The target was a DNA-binding MarR family transcriptional regulator from Paenibacillaceae.

Target sequence: MTDSSSYDLQRSVGFMLGTAYRKASALFQSRLKRFDITPEQWSILYQVDLADGLIQKEIAERAGKDRPTTTRILDHLERKELVARRTDKRDRRSFQVGITDKGRNLIRETLPIEIKSNEDVRSCMSEEEYETLMRLLIRIDHYTKDILERE

Starting minibinder sequence: MTEEEKQLAALRIALAKSEKEFKDLVEKLYKEGKISKEDYENLMKEIDDRFGPLFEGGYSPEITKLTFEYIVKRMQNRIKKALQ

Co-folded model of the target and the binder:
Amino acid sequence: MTDSSSYDLQRSVGFMLGTAYRKASALFQSRLKRFDITPEQWSILYQVDLADGLIQKEIAERAGKDRPTTTRILDHLERKELVARRTDKRDRRSFQVGITDKGRNLIRETLPIEIKSNEDVRSCMSEEEYETLMRLLIRIDHYTKDILERE
Amino acid sequence: MTEEEKQLAALRIALAKSEKEFKDLVEKLYKEGKISKEDYENLMKEIDDRFGPLFEGGYSPEITKLTFEYIVKRMQNRIKKALQ
Repeated sequence: MTDSSSYDLQRSVGFMLGTAYRKASALFQSRLKRFDITPEQWSILYQVDLADGLIQKEIAERAGKDRPTTTRILDHLERKELVARRTDKRDRRSFQVGITDKGRNLIRETLPIEIKSNEDVRSCMSEEEYETLMRLLIRIDHYTKDILERE
Repeated sequence: MTEEEKQLAALRIALAKSEKEFKDLVEKLYKEGKISKEDYENLMKEIDDRFGPLFEGGYSPEITKLTFEYIVKRMQNRIKKALQ
């Protein structure tokens, strides 16, 4: 039982969410060793493969990342020949990002690994607990977004 | 037959049907002049590349199903892009 009269940052919602995320990510990372890609890089590559032709802003939004982080990851993925950038015909200052054959093959080989990694994490809870967790995470996301938009 | 074996058998039938439907659609669009020869060839190759590993097997029913759903979304987006 936690002493309700004292605050513990390590039991705050933000700390707990961050810790859980990093551990789940580390599990996925451990299974990605031979593919030389991090979970954060993988999530960007996934979005590029799924939609093809998105500009960097759209990729950042879909991946839930800030734009500077997204740019740095895309630079890395391009150096590894997993993605390619093309000038957007509508706006020469924007680049469309496409998947390469190498990137498509990497996603093909790793998507089952991600699905299994997610399944393993989920297996620590019942279906009812999992559904409750998803509802609470969505609630936090929406409520926090509303707060940020008012400020 | 086990429940897992029944699930995998059903998934393989759905995979084969979906692969054929995508190939038929791509062929139709090419014959109608709606996509280029280059797009036709690239789409047919991608269909083979994406569906082939699932036919080879070795995955659980859940992984097979979710990977299949991803492939369907990807192929839908690719065909839409080729029509633009």

Nothing was measured in the laboratory; all structures and effects on binding were computed predictions.

## Round 1: Y70D

Binder Y70, on helix 3, lay against target Y46, L50, I107 and L111 and hydrogen-bonded to target D49. Its replacement by aspartate was disfavored by the calculation. No reliable pose emerged, but a short acid probably suited neither the hydrophobic patch nor the neighboring carboxylate. The starting design remained the parent sequence.

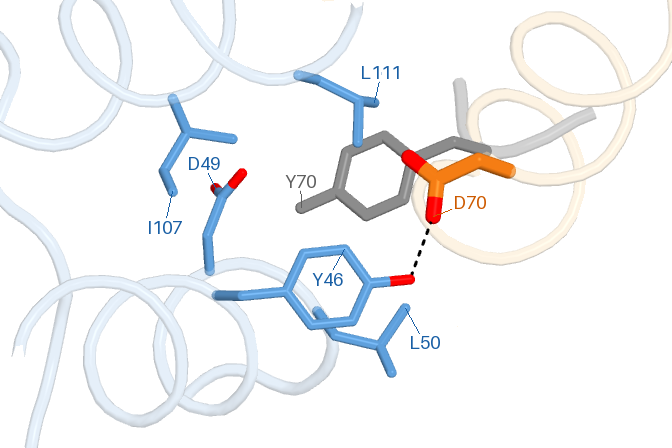
Y70D is shown with target Y46, D49, L50, I107 and L111, with the old side chain gray, the new one orange and target residues blue. Here and below, any dashes link polar atoms that lie close in one sampled model; the description keeps to bonds found in a majority of the models.

## Round 2: Y59I

Isoleucine replaced Y59, a binder loop residue that rested on target P112. The variant scored below the parent sequence and could not be placed with confidence. Aromatic rings stack well on proline, which a branched aliphatic group may have been unable to imitate.

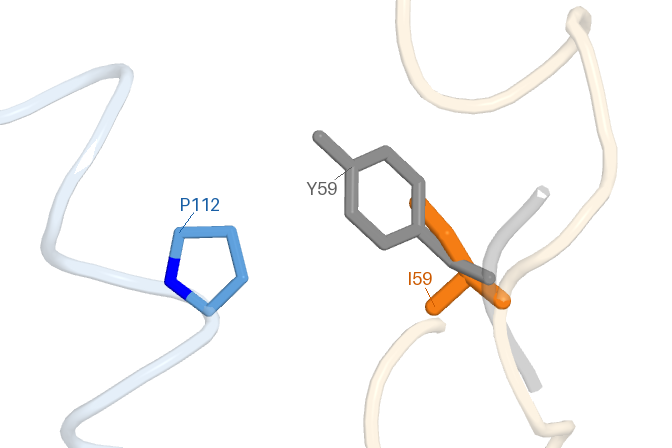
Y59I is shown beside target P112.

## Round 3: L66W and K73W

Two tryptophans entered helix 3, replacing L66, which contacted target I115, and K73, which grazed target L50. The pair came out behind in the prediction, with an uncertain binding geometry. Excess bulk was a plausible cause, though neither replacement was tested alone.

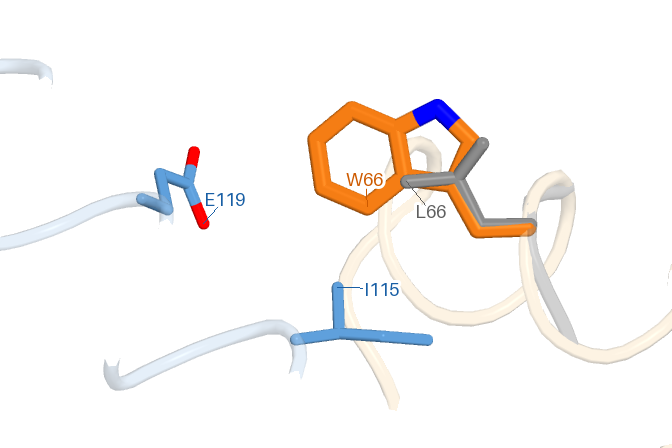
L66W is laid onto the earlier design's pose, near target I115 and E119.

## Round 4: I63Y and R74N

This round put tyrosine at binder I63, which touched target P112 and I115, and asparagine at R74. That arginine lay against target D49 and L50, engaging D49 through a salt bridge and a hydrogen bond to its backbone, but also sat near the positive target R104. The combination was computed to be unfavorable. Without a trustworthy pose, the contacts could not explain why.

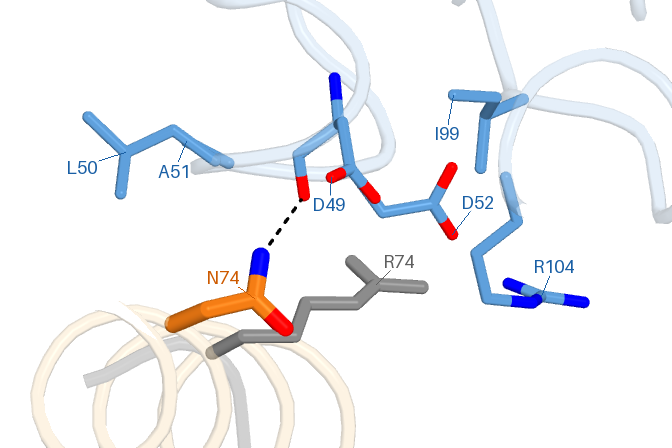
R74N is shown with target D49, L50, D52 and R104.

## Round 5: P53D

Binder P53, on helix 2, leaned against target R108 and was changed to aspartate. The calculation disfavored the replacement and gave no dependable pose. Although an acid might have paired with the arginine, the compact proline ring was perhaps more useful as a packing surface.

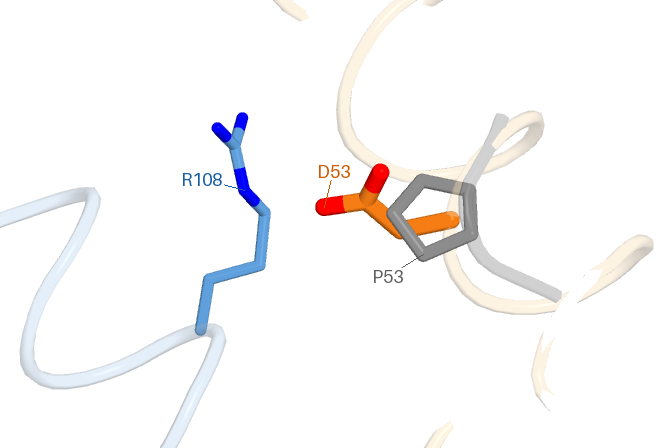
P53D is shown next to target R108.

## Round 6: Y70K

Lysine took the place of binder Y70 amid target Y46, D49, L50, I107 and L111. It scored below the parent sequence, and its placement was unresolved. With both charges disfavored here, the site seemed to need an uncharged ring covering its hydrophobic surface.

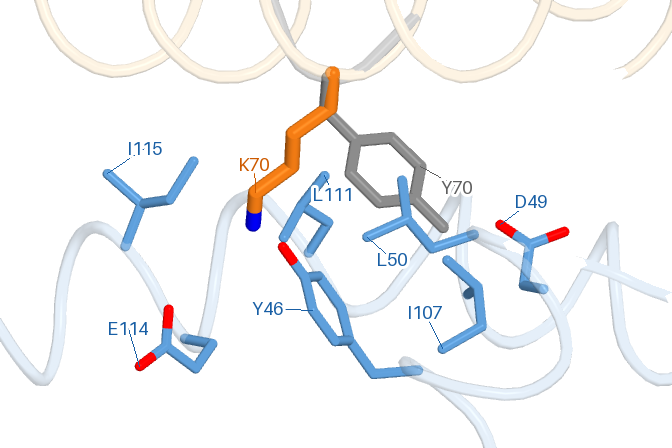
Y70K is overlaid on the earlier design's pose, among target Y46, D49, L50, I107 and L111.

## Round 7: R74V

Valine replaced binder R74, the arginine that bridged to target D49 close to target L50 and R104. The variant came out far ahead in the prediction and became the parent sequence.

V74 settled against target L50, while binder R78 took over both the salt bridge to target D49 and the hydrogen bond to its backbone. The likely gain was a better division of labor: a nonpolar group met the leucine, the polar contacts survived, and a positive charge near target R104 was removed.

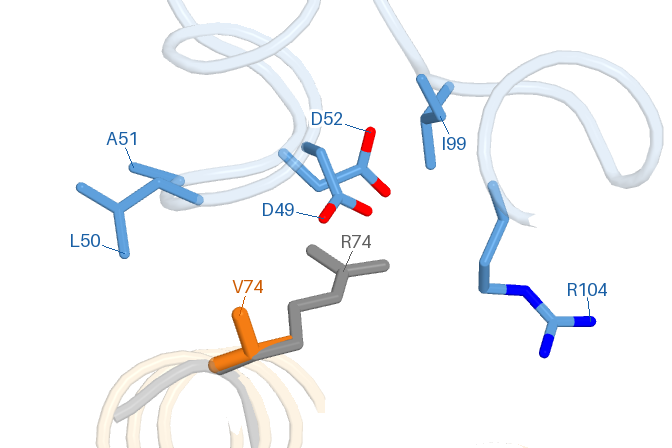
R74V is shown with target D49, L50, D52 and R104.

## Round 8: Y59V and Y70W

Binder Y59, on target P112, became valine, and Y70, in the patch around target L50, became tryptophan. Together they were predicted to be highly damaging. V59 made no persistent contact. W70 still reached target Y46, D49, L50 and L111, but lost I107 and the hydrogen bond to D49. Either replacement could have accounted for the drop.

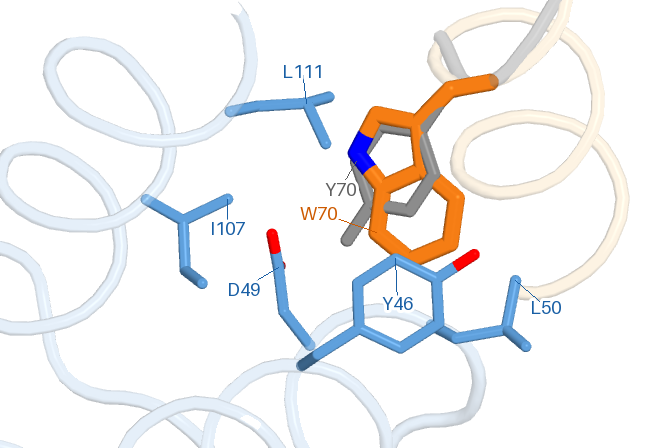
Y70W is shown among target Y46, D49, L50, I107 and L111.

## Round 9: V74K

Binder V74, resting on target L50, was exchanged for lysine. This scored far below the parent sequence. The complex was too uncertain to interpret, but the result fitted the idea that a long cation was poorly suited to this position.

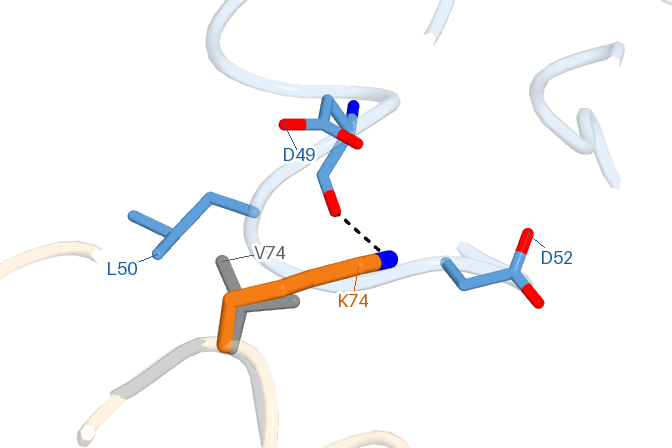
V74K is shown with target D49, L50 and D52.

## Round 10: K45W and N77Y

Tryptophan replaced binder K45, whose charge lay near target R104, and tyrosine replaced N77, which hydrogen-bonded to the backbone of target L50. The calculation strongly disfavored the pair. W45 met target R104, while Y77 touched target L50 and A51 and hydrogen-bonded to target R62. Losing the backbone bond may have outweighed these additions, but the two effects were not separated.

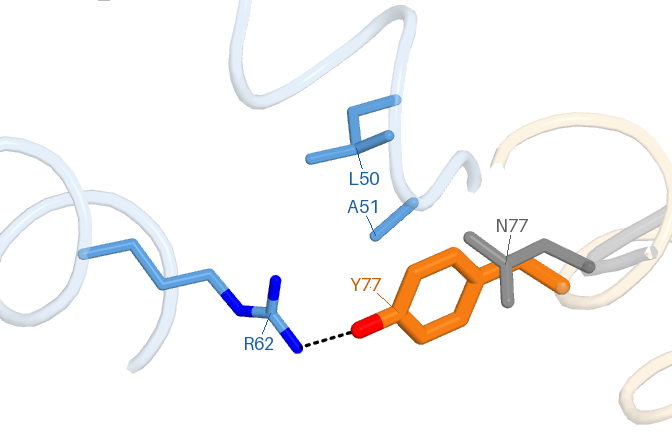
N77Y is shown with target L50, A51 and R62.

## Round 11: L66K

Binder L66, in contact with target I115, became lysine. The replacement was predicted to be advantageous and was carried forward. K66 kept the I115 contact and formed a salt bridge with target E119, though it also approached target R122. This partly polar site probably preferred a flexible chain with a hydrophilic tip to a wholly greasy one.

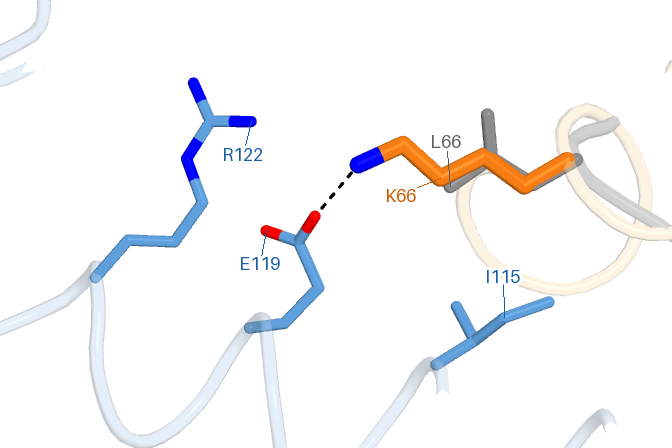
L66K is shown with target I115, E119 and R122.

## Round 12: K66E

Glutamate reversed the charge of binder K66, which touched target I115 and paired with target E119. The variant scored about level with the parent sequence, which kept its lysine. E66 still lay on I115 but made no salt bridge, suggesting that polarity mattered more here than that particular ion pair.

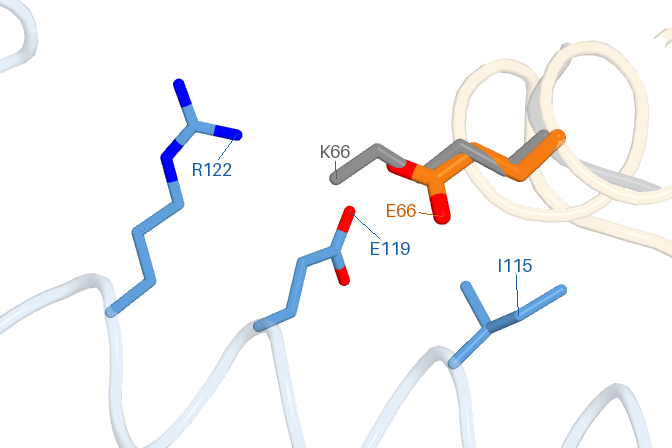
K66E is shown beside target I115, E119 and R122.

## Round 13: I63Y

Binder I63, which now contacted only target P112, was changed to tyrosine on its own. It came out far behind in the prediction. Y63 reached target P112 and I115, but binder P53 lost its contact with target R108. The larger ring may have shifted the binder enough to disturb helix 2.

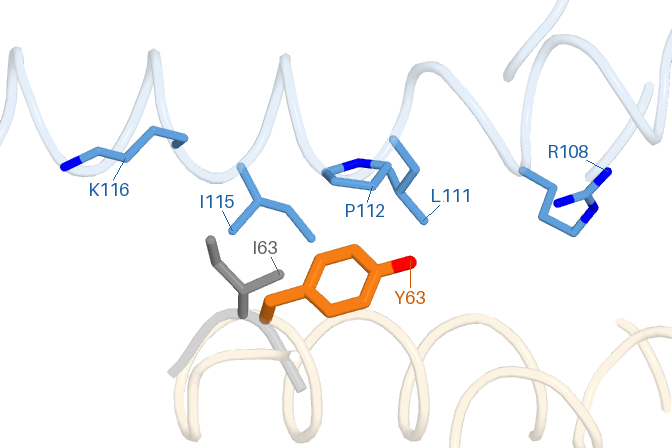
I63Y is shown with target R108, P112 and I115.

## Round 14: K66L and K81I

Binder K66, beside target I115 and E119, reverted to leucine, and isoleucine replaced K81, which formed a salt bridge with target D52 near target R86. The pair was computed to be unfavorable. L66 touched I115 and I81 touched D52, with both salt bridges gone. Round 11 suggested that the leucine bore some of the cost, leaving the share of I81 unknown.

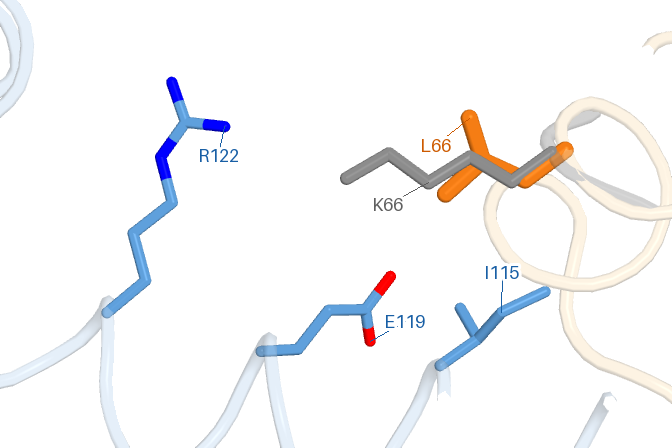
K66L is shown near target I115, E119 and R122.

## Round 15: R50V and E62H

Valine replaced binder R50, which paired with target D49 and lay along target R104. Histidine replaced binder E62, which sat against the similarly charged target E119. The variant scored far below the parent sequence.

H62 hydrogen-bonded to E119, but V50 only brushed target R108. Binder P53 also parted from R108, and binder K66 lost its bridge to E119. Removing the ion pair with target D49 was a plausible cause, though neither replacement was isolated.

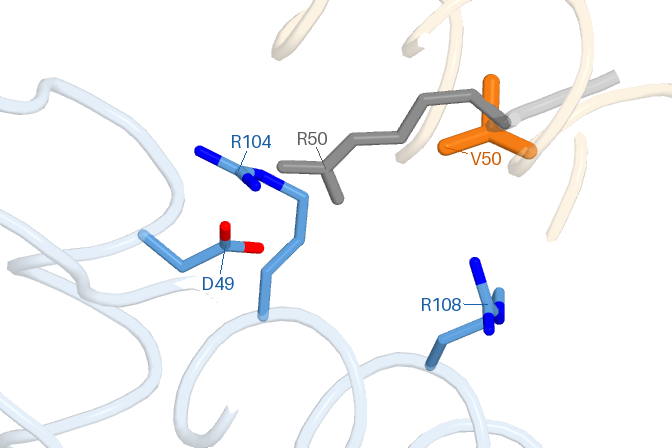
R50V is shown with target D49, R104 and R108.

## Round 16: D49F and K81R

The binder's own D49, on helix 2, scarcely reached target R104 and was changed to phenylalanine. Binder K81, the partner of target D52, became arginine. The calculation favored the combination, and both replacements entered the parent sequence.

F49 spread over target R104, N105 and R108, with a backbone hydrogen bond to R108, while binder R50 ceased to lean on R104. R81 traded the D52 salt bridge for a hydrogen bond to target Q96, remaining near target R86. The ring plausibly helped by covering the arginines' flat, partly nonpolar surfaces, but this round alone could not assign credit.

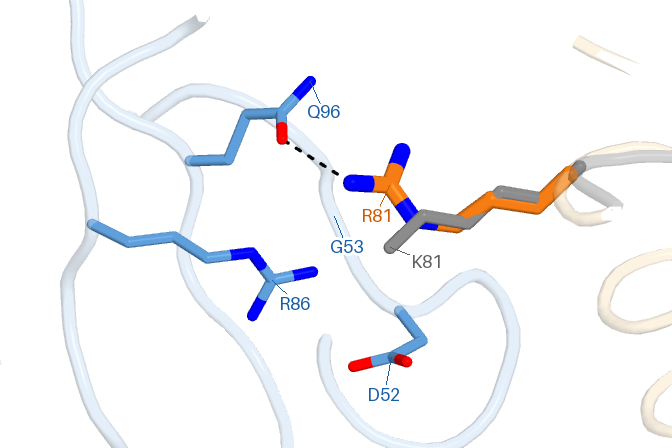
K81R is shown with target D52, G53, R86 and Q96.

## Round 17: F49T

Threonine replaced binder F49, which covered target R104, N105 and R108. The change was predicted to be damaging. T49 held no lasting contact, and the return of binder R50 to target R104 apparently did not compensate. This supported a contribution from the phenyl ring itself.

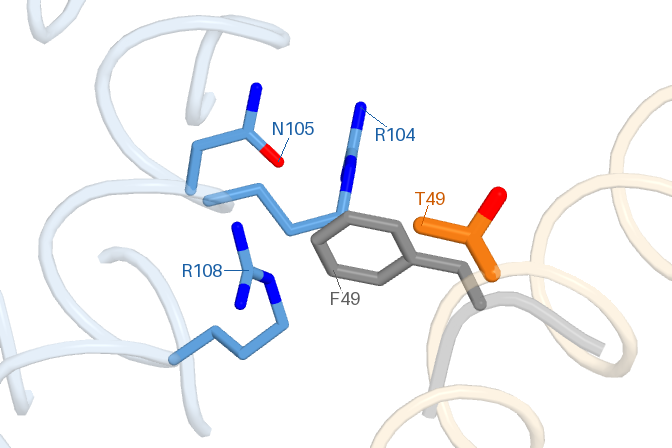
F49T is shown beside target R104, N105 and R108.

## Round 18: V74L

Binder V74, against target L50, was lengthened to leucine. This was predicted to be tolerated, with no clear change, so valine stayed. L74 touched target D49 as well as L50, and either modest aliphatic side chain seemed sufficient.

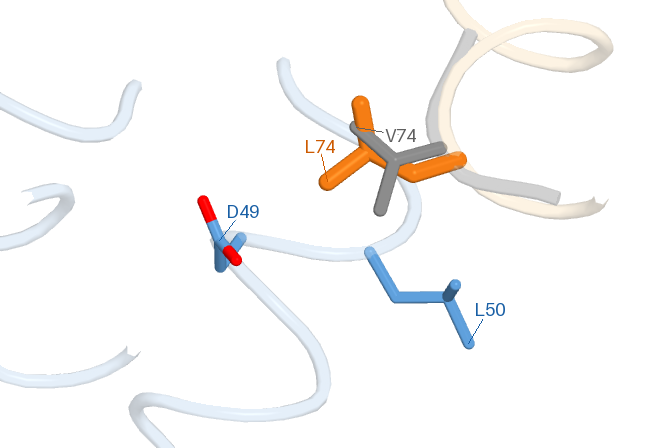
V74L is shown with target D49 and L50.

## Round 19: F49N and R81N

Asparagines replaced binder F49, on target R104, N105 and R108, and R81, hydrogen-bonded to target Q96. The pair came out behind in the prediction. N49 had no stable partner, binder R50 again leaned on target R104, and N81 hydrogen-bonded to the backbone of target A51 and D52. As in round 17, losing the ring probably contributed; the effect of N81 remained unclear.

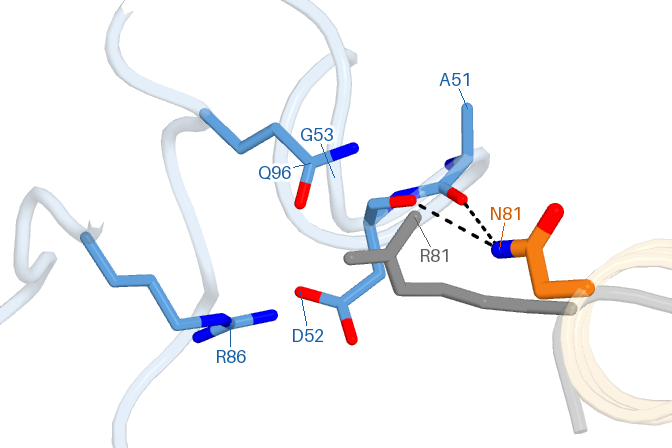
R81N is shown with target A51, D52, R86 and Q96.

## The resulting design and the target's preferences

The best design came from round 16, carried D49F, L66K, R74V and K81R, and scored far above the start, with a confidently predicted interface.

Final sequence: MTEEEKQLAALRIALAKSEKEFKDLVEKLYKEGKISKEDYENLMKEIDFRFGPLFEGGYSPEITKKTFEYIVKVMQNRIKRALQ

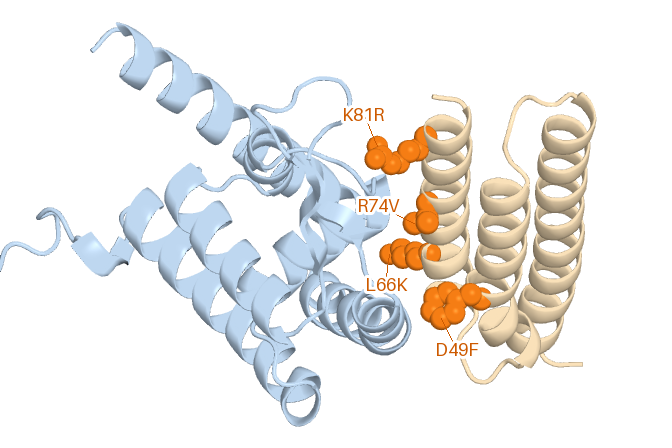
The whole final complex is shown with the target pale blue, the binder pale orange and side chains that differ from the start as orange spheres.

The predictions favored a hydrophobic center on binder helix 3. Tyrosine at 70 covered target Y46, L50, I107 and L111 while hydrogen-bonding to target D49, and valine or leucine at 74 met target L50. Polar binder residues surrounded this center, with R50 and R78 pairing with target D49, and N77 bonding to the backbone of target L50.

Farther out, the calculations preferred an aromatic ring at binder 49 over target R104, N105 and R108, proline at 53 against target R108, and binder Y59 and I63 on target P112. Binder position 66, beside target I115, accepted a flexible side chain of either charge, while the preference at 81 was never isolated.

The predictions argued against charge at binder 70, a cation at 74, an acid at 53, small polar residues at 49, tyrosine at 63 and removal of the ring at 59. Added bulk was also disfavored in variants where established contacts disappeared, even when new ones formed.